Scientist: Let's put the sequences down first. The target is a transcriptional regulator from Gammaproteobacteria, possibly just one domain of it: MTQSVQQQRISKALKKVWKGLTVQQRGEAATAAGTSVEYLRQVLACGRSPGAPMAKSIEKALGGQVTRQQLRPDIFDGDFEPAAPKAQAKEGAK
The starting binder is an 85-residue minibinder: SEELEAMDERDRRMLGYDIDYLADLTNALIAHIKAGEASEETRRYYIRLFRNVLMNIYRILARNGMERLFIRILRAWLRRLRRAA

The two are predicted to dock like this:
């Protein structure tokens, strides 16, 4: 089955985010999303589509570096532009 | 190679992903070892990751009749880890 051009662009962007994470960051992201690191790899690097709730959880876990719109464009309408990588800060201070 | 070209296209793609992942994990662990940062907890975590990716590689190669290639991959991987220790 041939992927669409948009699907190919999304897949490349997701894999780039995955390759930019350290092994520790990948483990932390998987835990934050409530999934395993292998499942997260399948989604980000190997083209697996998550369900809608998991897409939201992955977006949150990675600080918007991937978006639910990239992960499930059939479900979520909107801009595919991911957020810039977030600098680590004292986000829990409040 | 001609054996890799004979594989089903999906299997060849998934094998490529898994071989890349094995290399990625091996490089990361070796970097921890060289930096003196390979605690017992870290080693146990990498062992789980290696077991999973090696099993995936084995399953793909075995269903394609390429178990000898898996043994070569495993031996090369073990040699690389031994040299880094």
């Amino acid at each position: 089955m041939t992927q669409s051009v948009q699907q190919q662009r999304i897949s490349k962007a997701l894999k780039k985010v995955w390759k930019g994470l350290t092994v520790q960051q990948r483990g932390e992201a998987a835990t934050a999303a409530g999934t395993s690191v292998e499942y997260l790899r399948q989604v980000l690097a190997c083209g697996r589509s998550p369900g809608a709730p998991m897409a939201k959880s992955i977006e949150k876990a990675l600080g918007g570096q991937v978006t639910r719109q990239q992960l499930r464009p059939d479900i979520f309408d909107g801009d595919f532009e991911p957020a810039a990588p977030k600098a680590q800060a004292k986000e829990g201070a409040k | 190679s001609e054996e890799l070209e004979a594989m089903d296209e999906r299997d060849r793609r998934m094998l490529g992903y898994d071989i890349d992942y094995l290399a990625d994990l091996t490089n990361a662990l070796i970097a921890h070892i060289k930096a003196g940062e390979a605690s017992e907890e870290t080693r146990r975590y990498y062992i789980r990751l290696f077991r999973n990716v090696l099993m995936n590689i084995y399953r793909i190669l075995a269903r394609n009749g390429m178990e000898r290639l898996f043994i070569r991959i495993l031996r090369a991987w073990l040699r690389r880890l031994r040299r880094a220790a």

Colleague: One caution covers everything that follows: the structures and the binding outcomes alike are computed, and none has been measured.

Scientist: What does the site look like?

Colleague: It is a helical surface on the target with mixed chemistry. K15, R26 and R41 are positively charged, E38 is negative, and W18, V23, V37, A45 and C46 offer mostly nonpolar surface. The binder meets it with its helices 2 and 3. On helix 2, binder Y17 rests against target C46, D18 forms a salt bridge with target R41, Y21 lies against that same arginine, and D24 forms a salt bridge with target R26. On helix 3, binder Y45 and Y46 both pack against target V23. This starting design is our first reference.

Scientist: The first variant combines Y17M and D20V on helix 2 with Y46H and L49Y on helix 3. How does it do?

Colleague: It ranks far worse, so the reference stays. Y17 had been against target C46 and Y46 against target V23, while D20 and L49 made only light contact with target K15 and V23. With all four swaps in place, the model finds no dependable way to dock. One plausible factor is that H46 is more polar than tyrosine beside a nonpolar valine, but the swaps came together and none can be blamed alone.

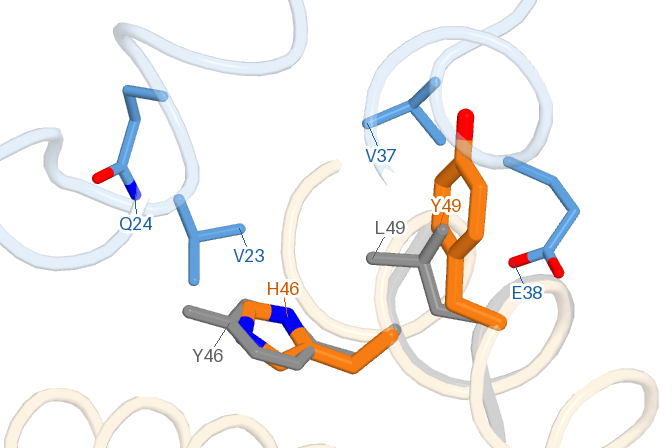
Y46H and L49Y near target V23, Q24, V37 and E38, with the old side chains in gray, the new ones in orange and the target in blue; the variant is laid onto the earlier design's pose. Only one of the repeated predictions is pictured each time, with dashes for its possible hydrogen bonds; a bond that most other predictions lack is treated as absent in the text.

Scientist: Next is a single swap on helix 2, M14N.

Colleague: A large predicted loss, and the reference is unchanged. M14 touches target C46 only lightly, yet with N14 the modelled complex loses its defined arrangement. Asparagine is shorter and polar, so it probably gives up nonpolar contact at this edge of the site. Because nothing else changed, the loss belongs to this swap.

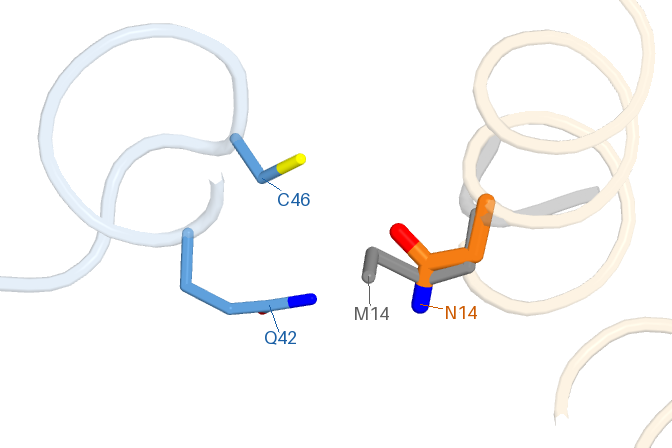
M14N beside target Q42 and C46, with the variant laid onto the earlier design's pose.

Scientist: Now four swaps on helix 2: Y17Q, D18A, Y21M and H32N.

Colleague: This is a much poorer predicted binder, and it is set aside. The reference has Y17 on target C46, and both D18 and Y21 engaging target R41. H32 has no lasting contact with the target. The variant has no trustworthy docked position. A18 has no charge to pair with R41, which is a likely contributor, though the changes at 17 and 21 may matter as much.

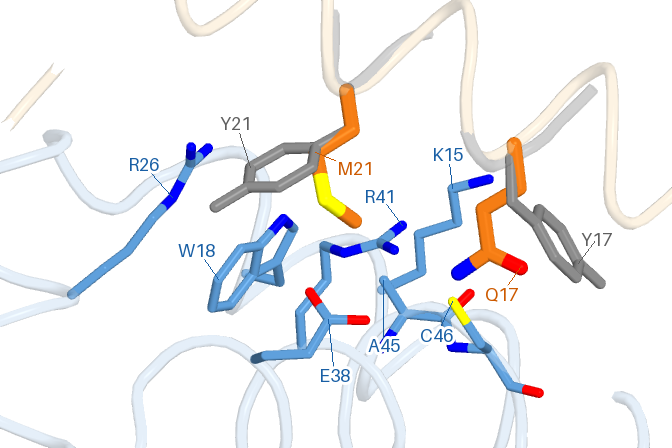
Y17Q and Y21M near target K15, W18, R26, E38, R41, A45 and C46, with the variant laid onto the earlier design's pose.

Scientist: The same helix again, with Y17K, Y21D, D24Y and H32T.

Colleague: The modelled interface deteriorates badly, and the reference holds. Before the swaps, Y17 packs on target C46, Y21 on target R41, and D24 pairs with target R26. Afterwards no reliable interface is predicted. K17 brings positive charge towards a site already rich in it, and Y24 cannot replace the salt bridge to R26. Either could hurt, but the variant doesn't separate them.

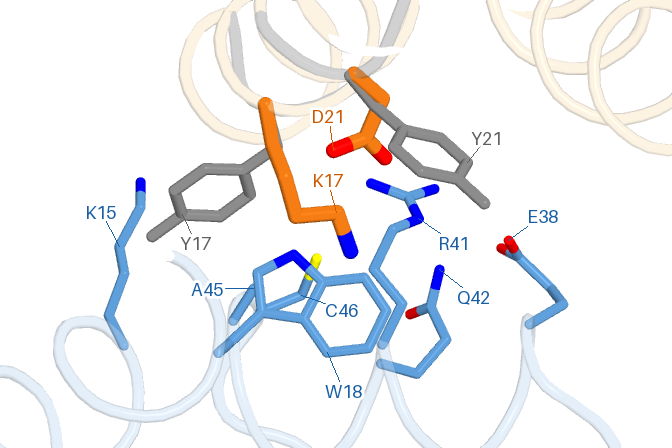
Y17K and Y21D near target K15, W18, E38, R41, Q42, A45 and C46, with the variant laid onto the earlier design's pose.

Scientist: Over to helix 3, with N56M alone.

Colleague: It ranks far better and becomes the reference. The direct contacts hardly explain that: N56 grazes target E38 and R41, and M56 grazes target R41 and Q42. The larger differences lie elsewhere. Binder M14 now packs on target C46, Y21 gains contact with target W18, and N52 hydrogen-bonds to target E38. Methionine's longer, nonpolar side chain may favor a slightly different fit that lets these neighbors engage, but that is an inference.

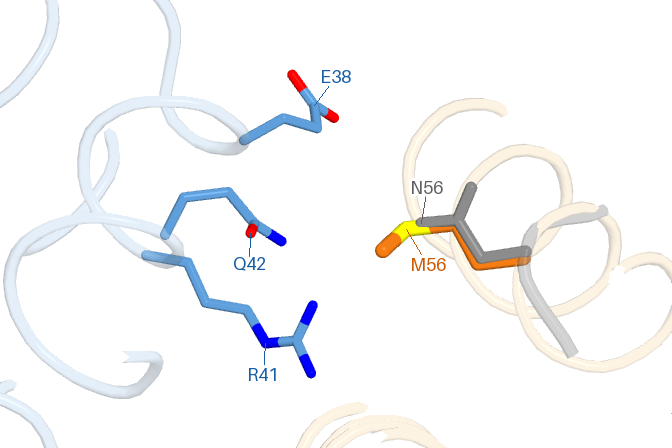
N56M beside target E38, R41 and Q42.

Scientist: What happens when D24E on helix 2 is joined by R43I and R48K on helix 3?

Colleague: There is a predicted gain, and this variant becomes the reference. E24 keeps the salt bridge to target R26, as expected when one acid replaces another. Positions 43 and 48 have no steady target contact before or after. Y21 even loses its packing on target W18, so the contacts don't explain the improvement, and it can't be assigned to any one swap.

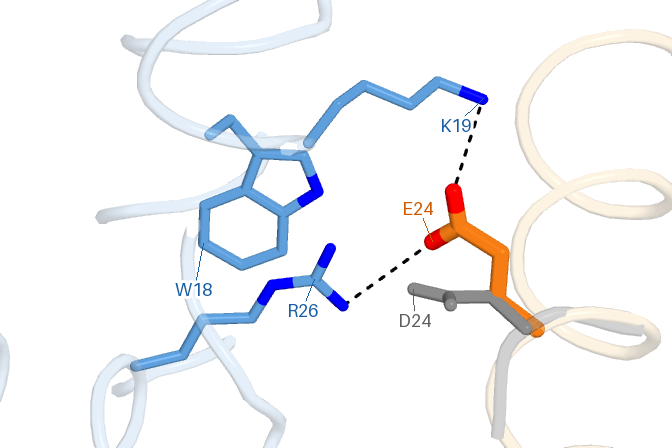
D24E near target W18, K19 and R26.

Scientist: With E24 in place, the next variant makes Y21I and E24Q on helix 2 and Y45E on helix 3.

Colleague: It ranks far worse, and the reference stays put. Y21 was lying on target R41, E24 was paired with target R26, and Y45 was in light contact with target V23, G27 and V37. None of this survives as a confident prediction. Q24 is neutral and can't form the salt bridge, which is a reasonable partial explanation, with two other swaps in play.

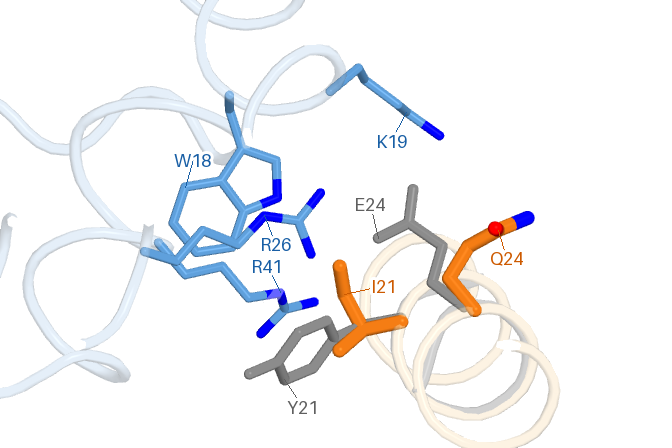
Y21I and E24Q near target W18, K19, R26 and R41, with the variant laid onto the earlier design's pose.

Scientist: And M14W with D18Q on helix 2, plus Y46K on helix 3?

Colleague: Another large predicted loss, with no change to the reference. M14 had been packed on target C46, D18 salt-bridged to target R41, and Y46 set against target V23. The variant's docking is left unresolved. Q18 is polar but uncharged, so the ionic pairing with R41 is gone, and K46 puts a charge where tyrosine met a nonpolar valine. The effect of W14 can't be read separately.

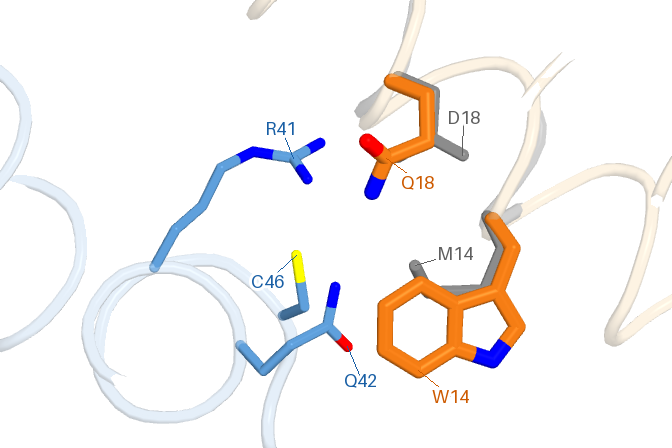
M14W and D18Q near target R41, Q42 and C46, with the variant laid onto the earlier design's pose.

Scientist: Helix 2 once more: Y17Q, D18Q and L25V.

Colleague: This one is a far poorer predicted binder, so it isn't carried forward. In the reference, the backbone of Y17 hydrogen-bonds to target R41 while its side chain packs on target C46. D18 pairs with R41, and L25 packs on target V23. The model supports none of these contacts after the swaps. Losing the charge at 18 is again a likely cost. V25 is still nonpolar but smaller, and its share is unknown.

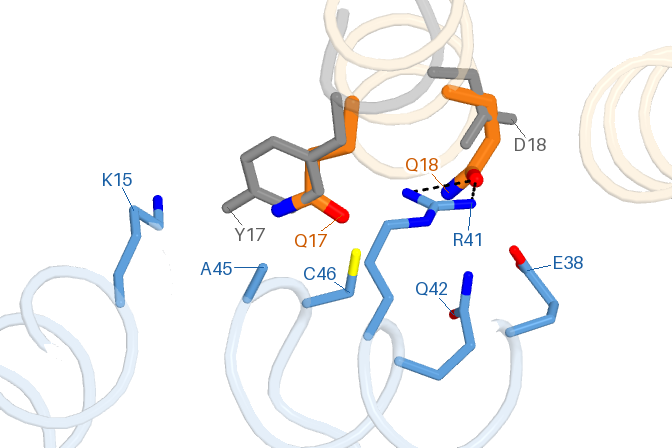
Y17Q and D18Q near target K15, E38, R41, Q42, A45 and C46.

Scientist: Then Y17E, D18M and Y21Q on helix 2, with Y46M on helix 3.

Colleague: The modelled interface deteriorates severely, and the reference remains. Y17 and D18 had both engaged target R41, with Y17 also on target C46. Y21 had packed on R41, and Y46 on target V23. No settled complex emerges from the new set. E17 does bring a negative charge near R41, but D18's charge disappears at the same time, so one acid may not stand in for the other.

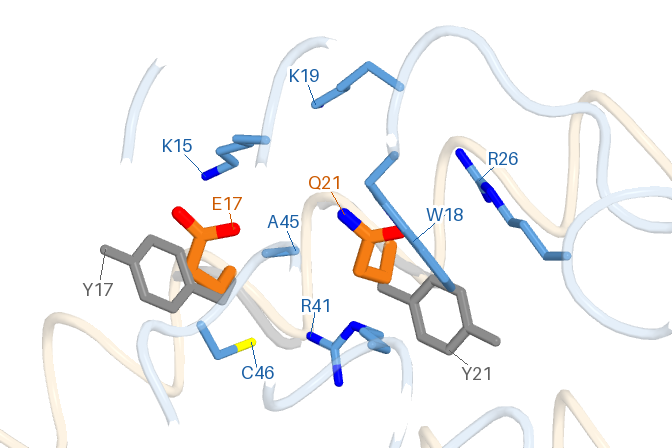
Y17E and Y21Q near target K15, W18, K19, R26, R41, A45 and C46, with the variant laid onto the earlier design's pose.

Scientist: What about milder shapes: Y17F and D18I on helix 2, Y46N and L49I on helix 3?

Colleague: It still ranks far worse, and the reference is kept. F17 stays aromatic and I49 stays nonpolar, but the prediction offers no convincing bound form. The earlier contacts were Y17 and D18 with target R41, Y17 with target C46, Y46 with target V23, and L49 lightly with target V23, V37 and E38. I18 cannot pair with R41, which fits the loss without proving that it is the cause.

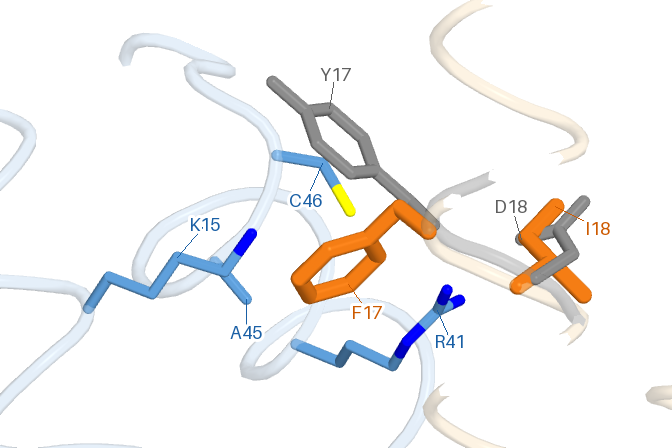
Y17F and D18I near target K15, R41, A45 and C46, with the variant laid onto the earlier design's pose.

Scientist: Next, Y17K and D18Q on helix 2 with Y46G on helix 3.

Colleague: A heavy predicted loss, and the reference is as before. The starting contacts are the same: Y17 and D18 at target R41, Y17 on target C46, Y46 on target V23. The bound arrangement becomes too uncertain to trust. K17 and Q18 together replace a neutral and a negative residue with a positive and a neutral one, probably a poor match for R41. G46 also has no side chain to cover V23.

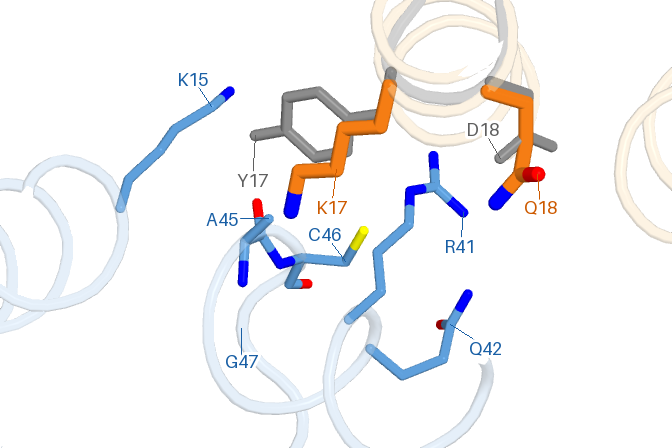
Y17K and D18Q near target K15, R41, Q42, A45, C46 and G47, with the variant laid onto the earlier design's pose.

Scientist: Now Y17L, L29F and H32K on helix 2, with R79E out on helix 4.

Colleague: It ranks better and takes over as the reference. L17 keeps both roles of Y17: its backbone still hydrogen-bonds to target R41, and its side chain still packs on target C46. Leucine is nonpolar, so it can suit that surface without an aromatic ring. Positions 29, 32 and 79 have no steady target contact before or after. The contact pattern doesn't show where the gain comes from, and Y17L can't claim it alone.

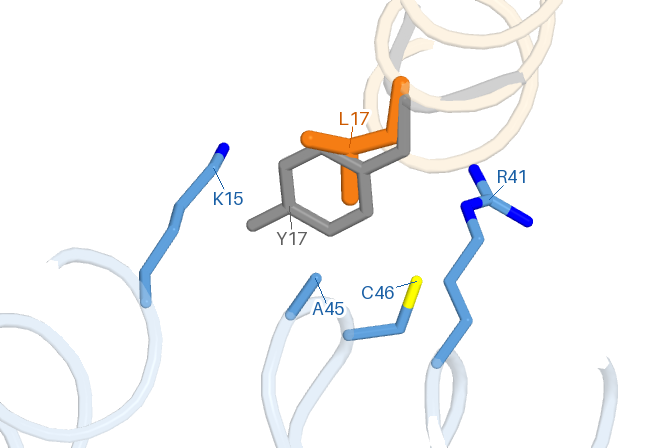
Y17L near target K15, R41, A45 and C46.

Scientist: From there, L17W on helix 2, K48R on helix 3, and I71E and R80F on helix 4.

Colleague: This variant ranks worse, though the drop is not a collapse, and L17 stays in the reference. W17 retains the backbone hydrogen bond to target R41 and the packing on target C46. What disappears is M14's packing on C46. The bulk of tryptophan may disturb its neighbor, but the other three swaps, all away from the target, could also contribute.

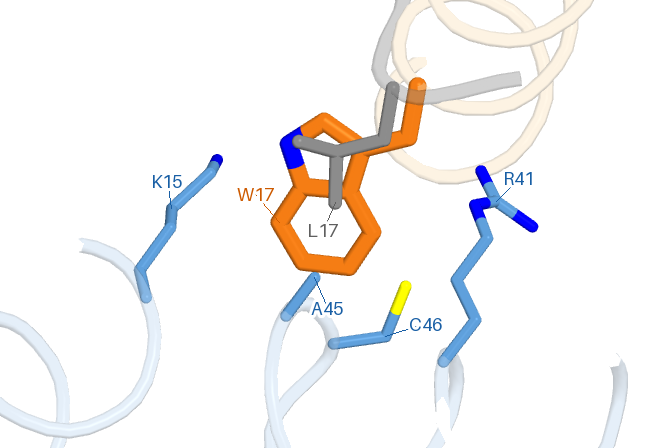
L17W near target K15, R41, A45 and C46.

Scientist: A single swap on helix 2: Y21E.

Colleague: It ranks far worse, and the reference keeps Y21. That tyrosine packs on target R41. Glutamate carries a charge opposite to arginine's, so one might expect it to help, yet the predicted binding mode falls apart. The likely reading is that losing the broad aromatic surface costs more than the added charge returns. With no other swap present, the loss is Y21E's own.

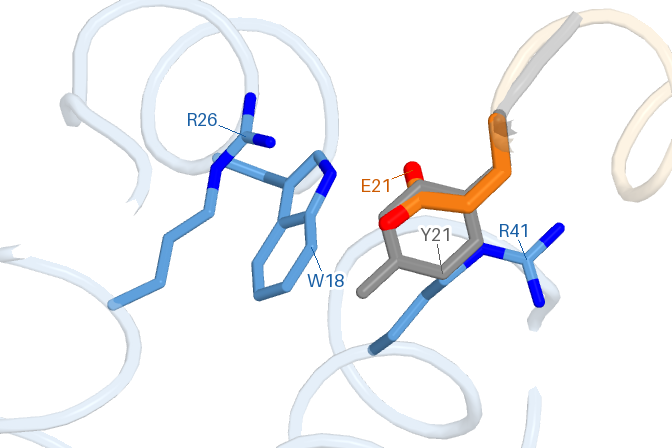
Y21E near target W18, R26 and R41, with the variant laid onto the earlier design's pose.

Scientist: How about D18E on helix 2 with L49Y and N52Y on helix 3?

Colleague: It is a much poorer predicted binder, and the reference doesn't move. D18 was salt-bridged to target R41, L49 lightly touched target V23, V37 and E38, and N52 both hydrogen-bonded to and packed on E38. The new complex has no firm placement. E18 preserves the negative charge, so charge loss can't be the reason here. The two larger tyrosines may crowd helix 3, but the longer acid isn't cleared either.

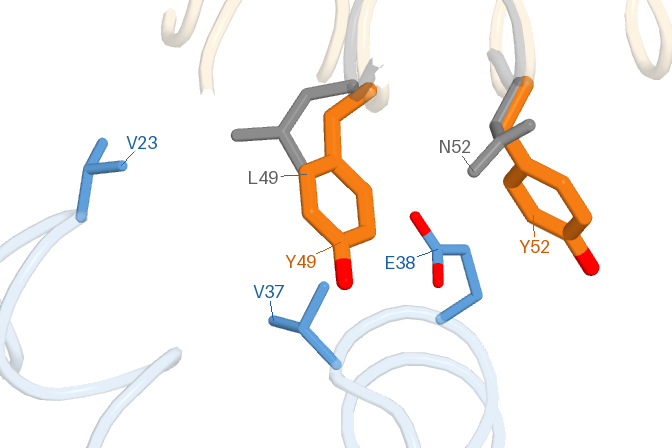
L49Y and N52Y near target V23, V37 and E38, with the variant laid onto the earlier design's pose.

Scientist: Then L17K, Y21F and E24Q on helix 2, with Y46Q on helix 3.

Colleague: A large predicted loss, so these are dropped. L17 had held target R41 through its backbone and target C46 through its side chain. Y21 packed on R41, E24 paired with target R26, and Y46 packed on target V23. The model can't place the variant with any assurance. F21 keeps the ring, so the likelier costs are K17's positive charge near R41 and the missing charge at 24, though F21 isn't exonerated.

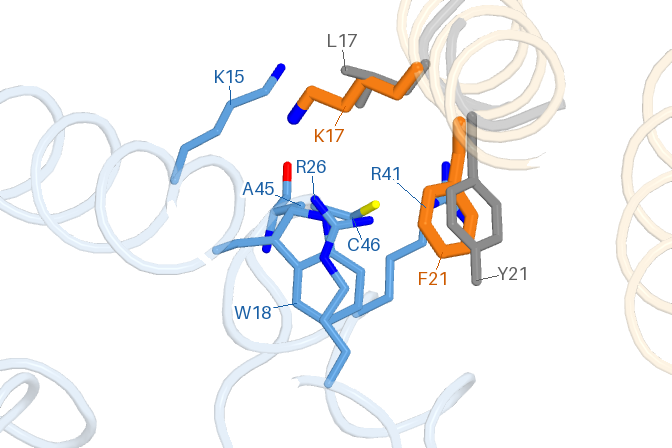
L17K and Y21F near target K15, W18, R26, R41, A45 and C46, with the variant laid onto the earlier design's pose.

Scientist: Three more on helix 2: R13I, L17W and Y21I.

Colleague: It ranks far worse, and the reference is retained. R13 only brushed target C46, L17 engaged target R41 and C46, and Y21 packed on R41. The modelled contacts dissolve into uncertainty. I21 is nonpolar but lacks the flat aromatic face, which may weaken the packing on R41. W17 kept its contacts in the earlier variant, so it seems unlikely to explain the whole loss by itself.

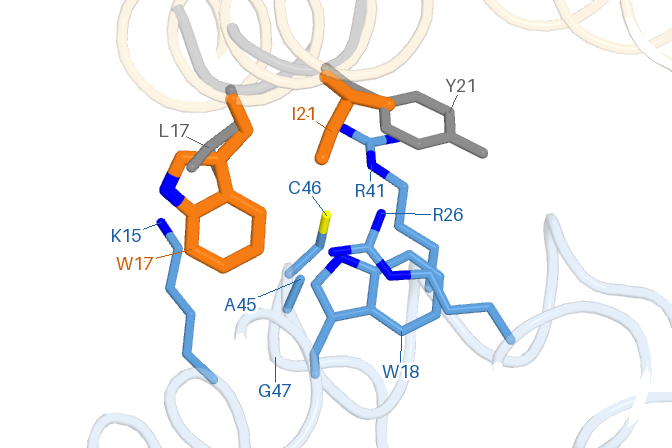
L17W and Y21I near target K15, W18, R26, R41, A45, C46 and G47, with the variant laid onto the earlier design's pose.

Scientist: And D18L, A23K and K32L on helix 2, with T42V on helix 3?

Colleague: The modelled interface deteriorates sharply, and the reference survives. D18 is the only one of the four with a steady target contact, its salt bridge to target R41. Leucine can't carry that charge, so D18L is the leading suspect for the loss of a credible pose. The others could still act indirectly, for instance through the binder's own fold.

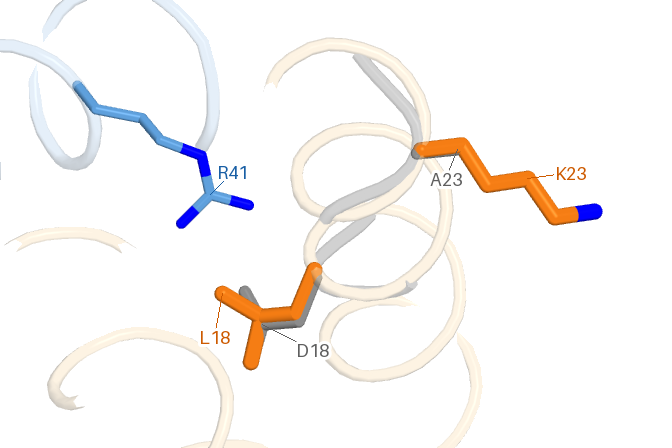
D18L and A23K near target R41, with the variant laid onto the earlier design's pose.

Scientist: So which design stands as the overall best?

Colleague: The one that brought in Y17L, L29F, H32K and R79E, on top of the earlier N56M, D24E, R43I and R48K. It ranks far better than the starting design, with a confident predicted interface. Its sequence is: SEELEAMDERDRRMLGLDIDYLAELTNAFIAKIKAGEASEETIRYYIKLFRNVLMMIYRILARNGMERLFIRILRAWLERLRRAA

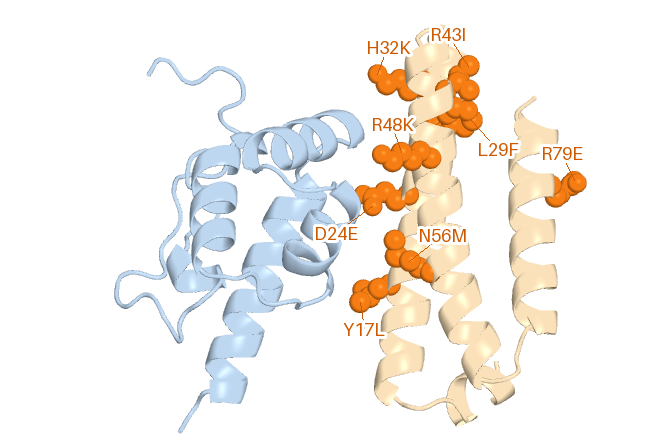
The whole final complex, with the target in pale blue, the binder in pale orange, and the side chains that differ from the start as orange spheres.

Scientist: What does this target want from a binder, then?

Colleague: The predictions favor a helix 2 that combines nonpolar contact, an aromatic and two acids. At 14, they favor methionine against target C46; asparagine alone is costly. At 17, leucine fits, with its side chain on C46 and its backbone bonded to target R41. Tryptophan keeps those contacts but comes with a lower rank, and the lysine, glutamine and glutamate variants all fail, always in company. So do the methionine and phenylalanine ones, so being nonpolar is no guarantee.

Scientist: And the charged positions?

Colleague: Keep aspartate at 18 for target R41. Every variant that changes it fails, even the one with glutamate, though always alongside other swaps. At 24, an acid suits target R26: glutamate holds the salt bridge, while variants with neutral glutamine or tyrosine fail in combination. At 21, tyrosine is favored against R41. Glutamate fails there on its own, and no replacement tried at 21 appears in a successful variant.

Scientist: What about helix 3?

Colleague: Tyrosine at 46 is the safest choice beside target V23, since every variant replacing it fails, though none tests it alone. N52 is worth keeping for its contact with target E38, and L49 for its light nonpolar contact, with the same doubt. M56 is the clearest single gain, even though it barely meets the target itself. What the predictions warn against is removing the acids that face the target's arginines, adding positive charge near R41, or trading away Y21. They also suggest that swaps outside the interface can accompany gains that the contacts don't explain.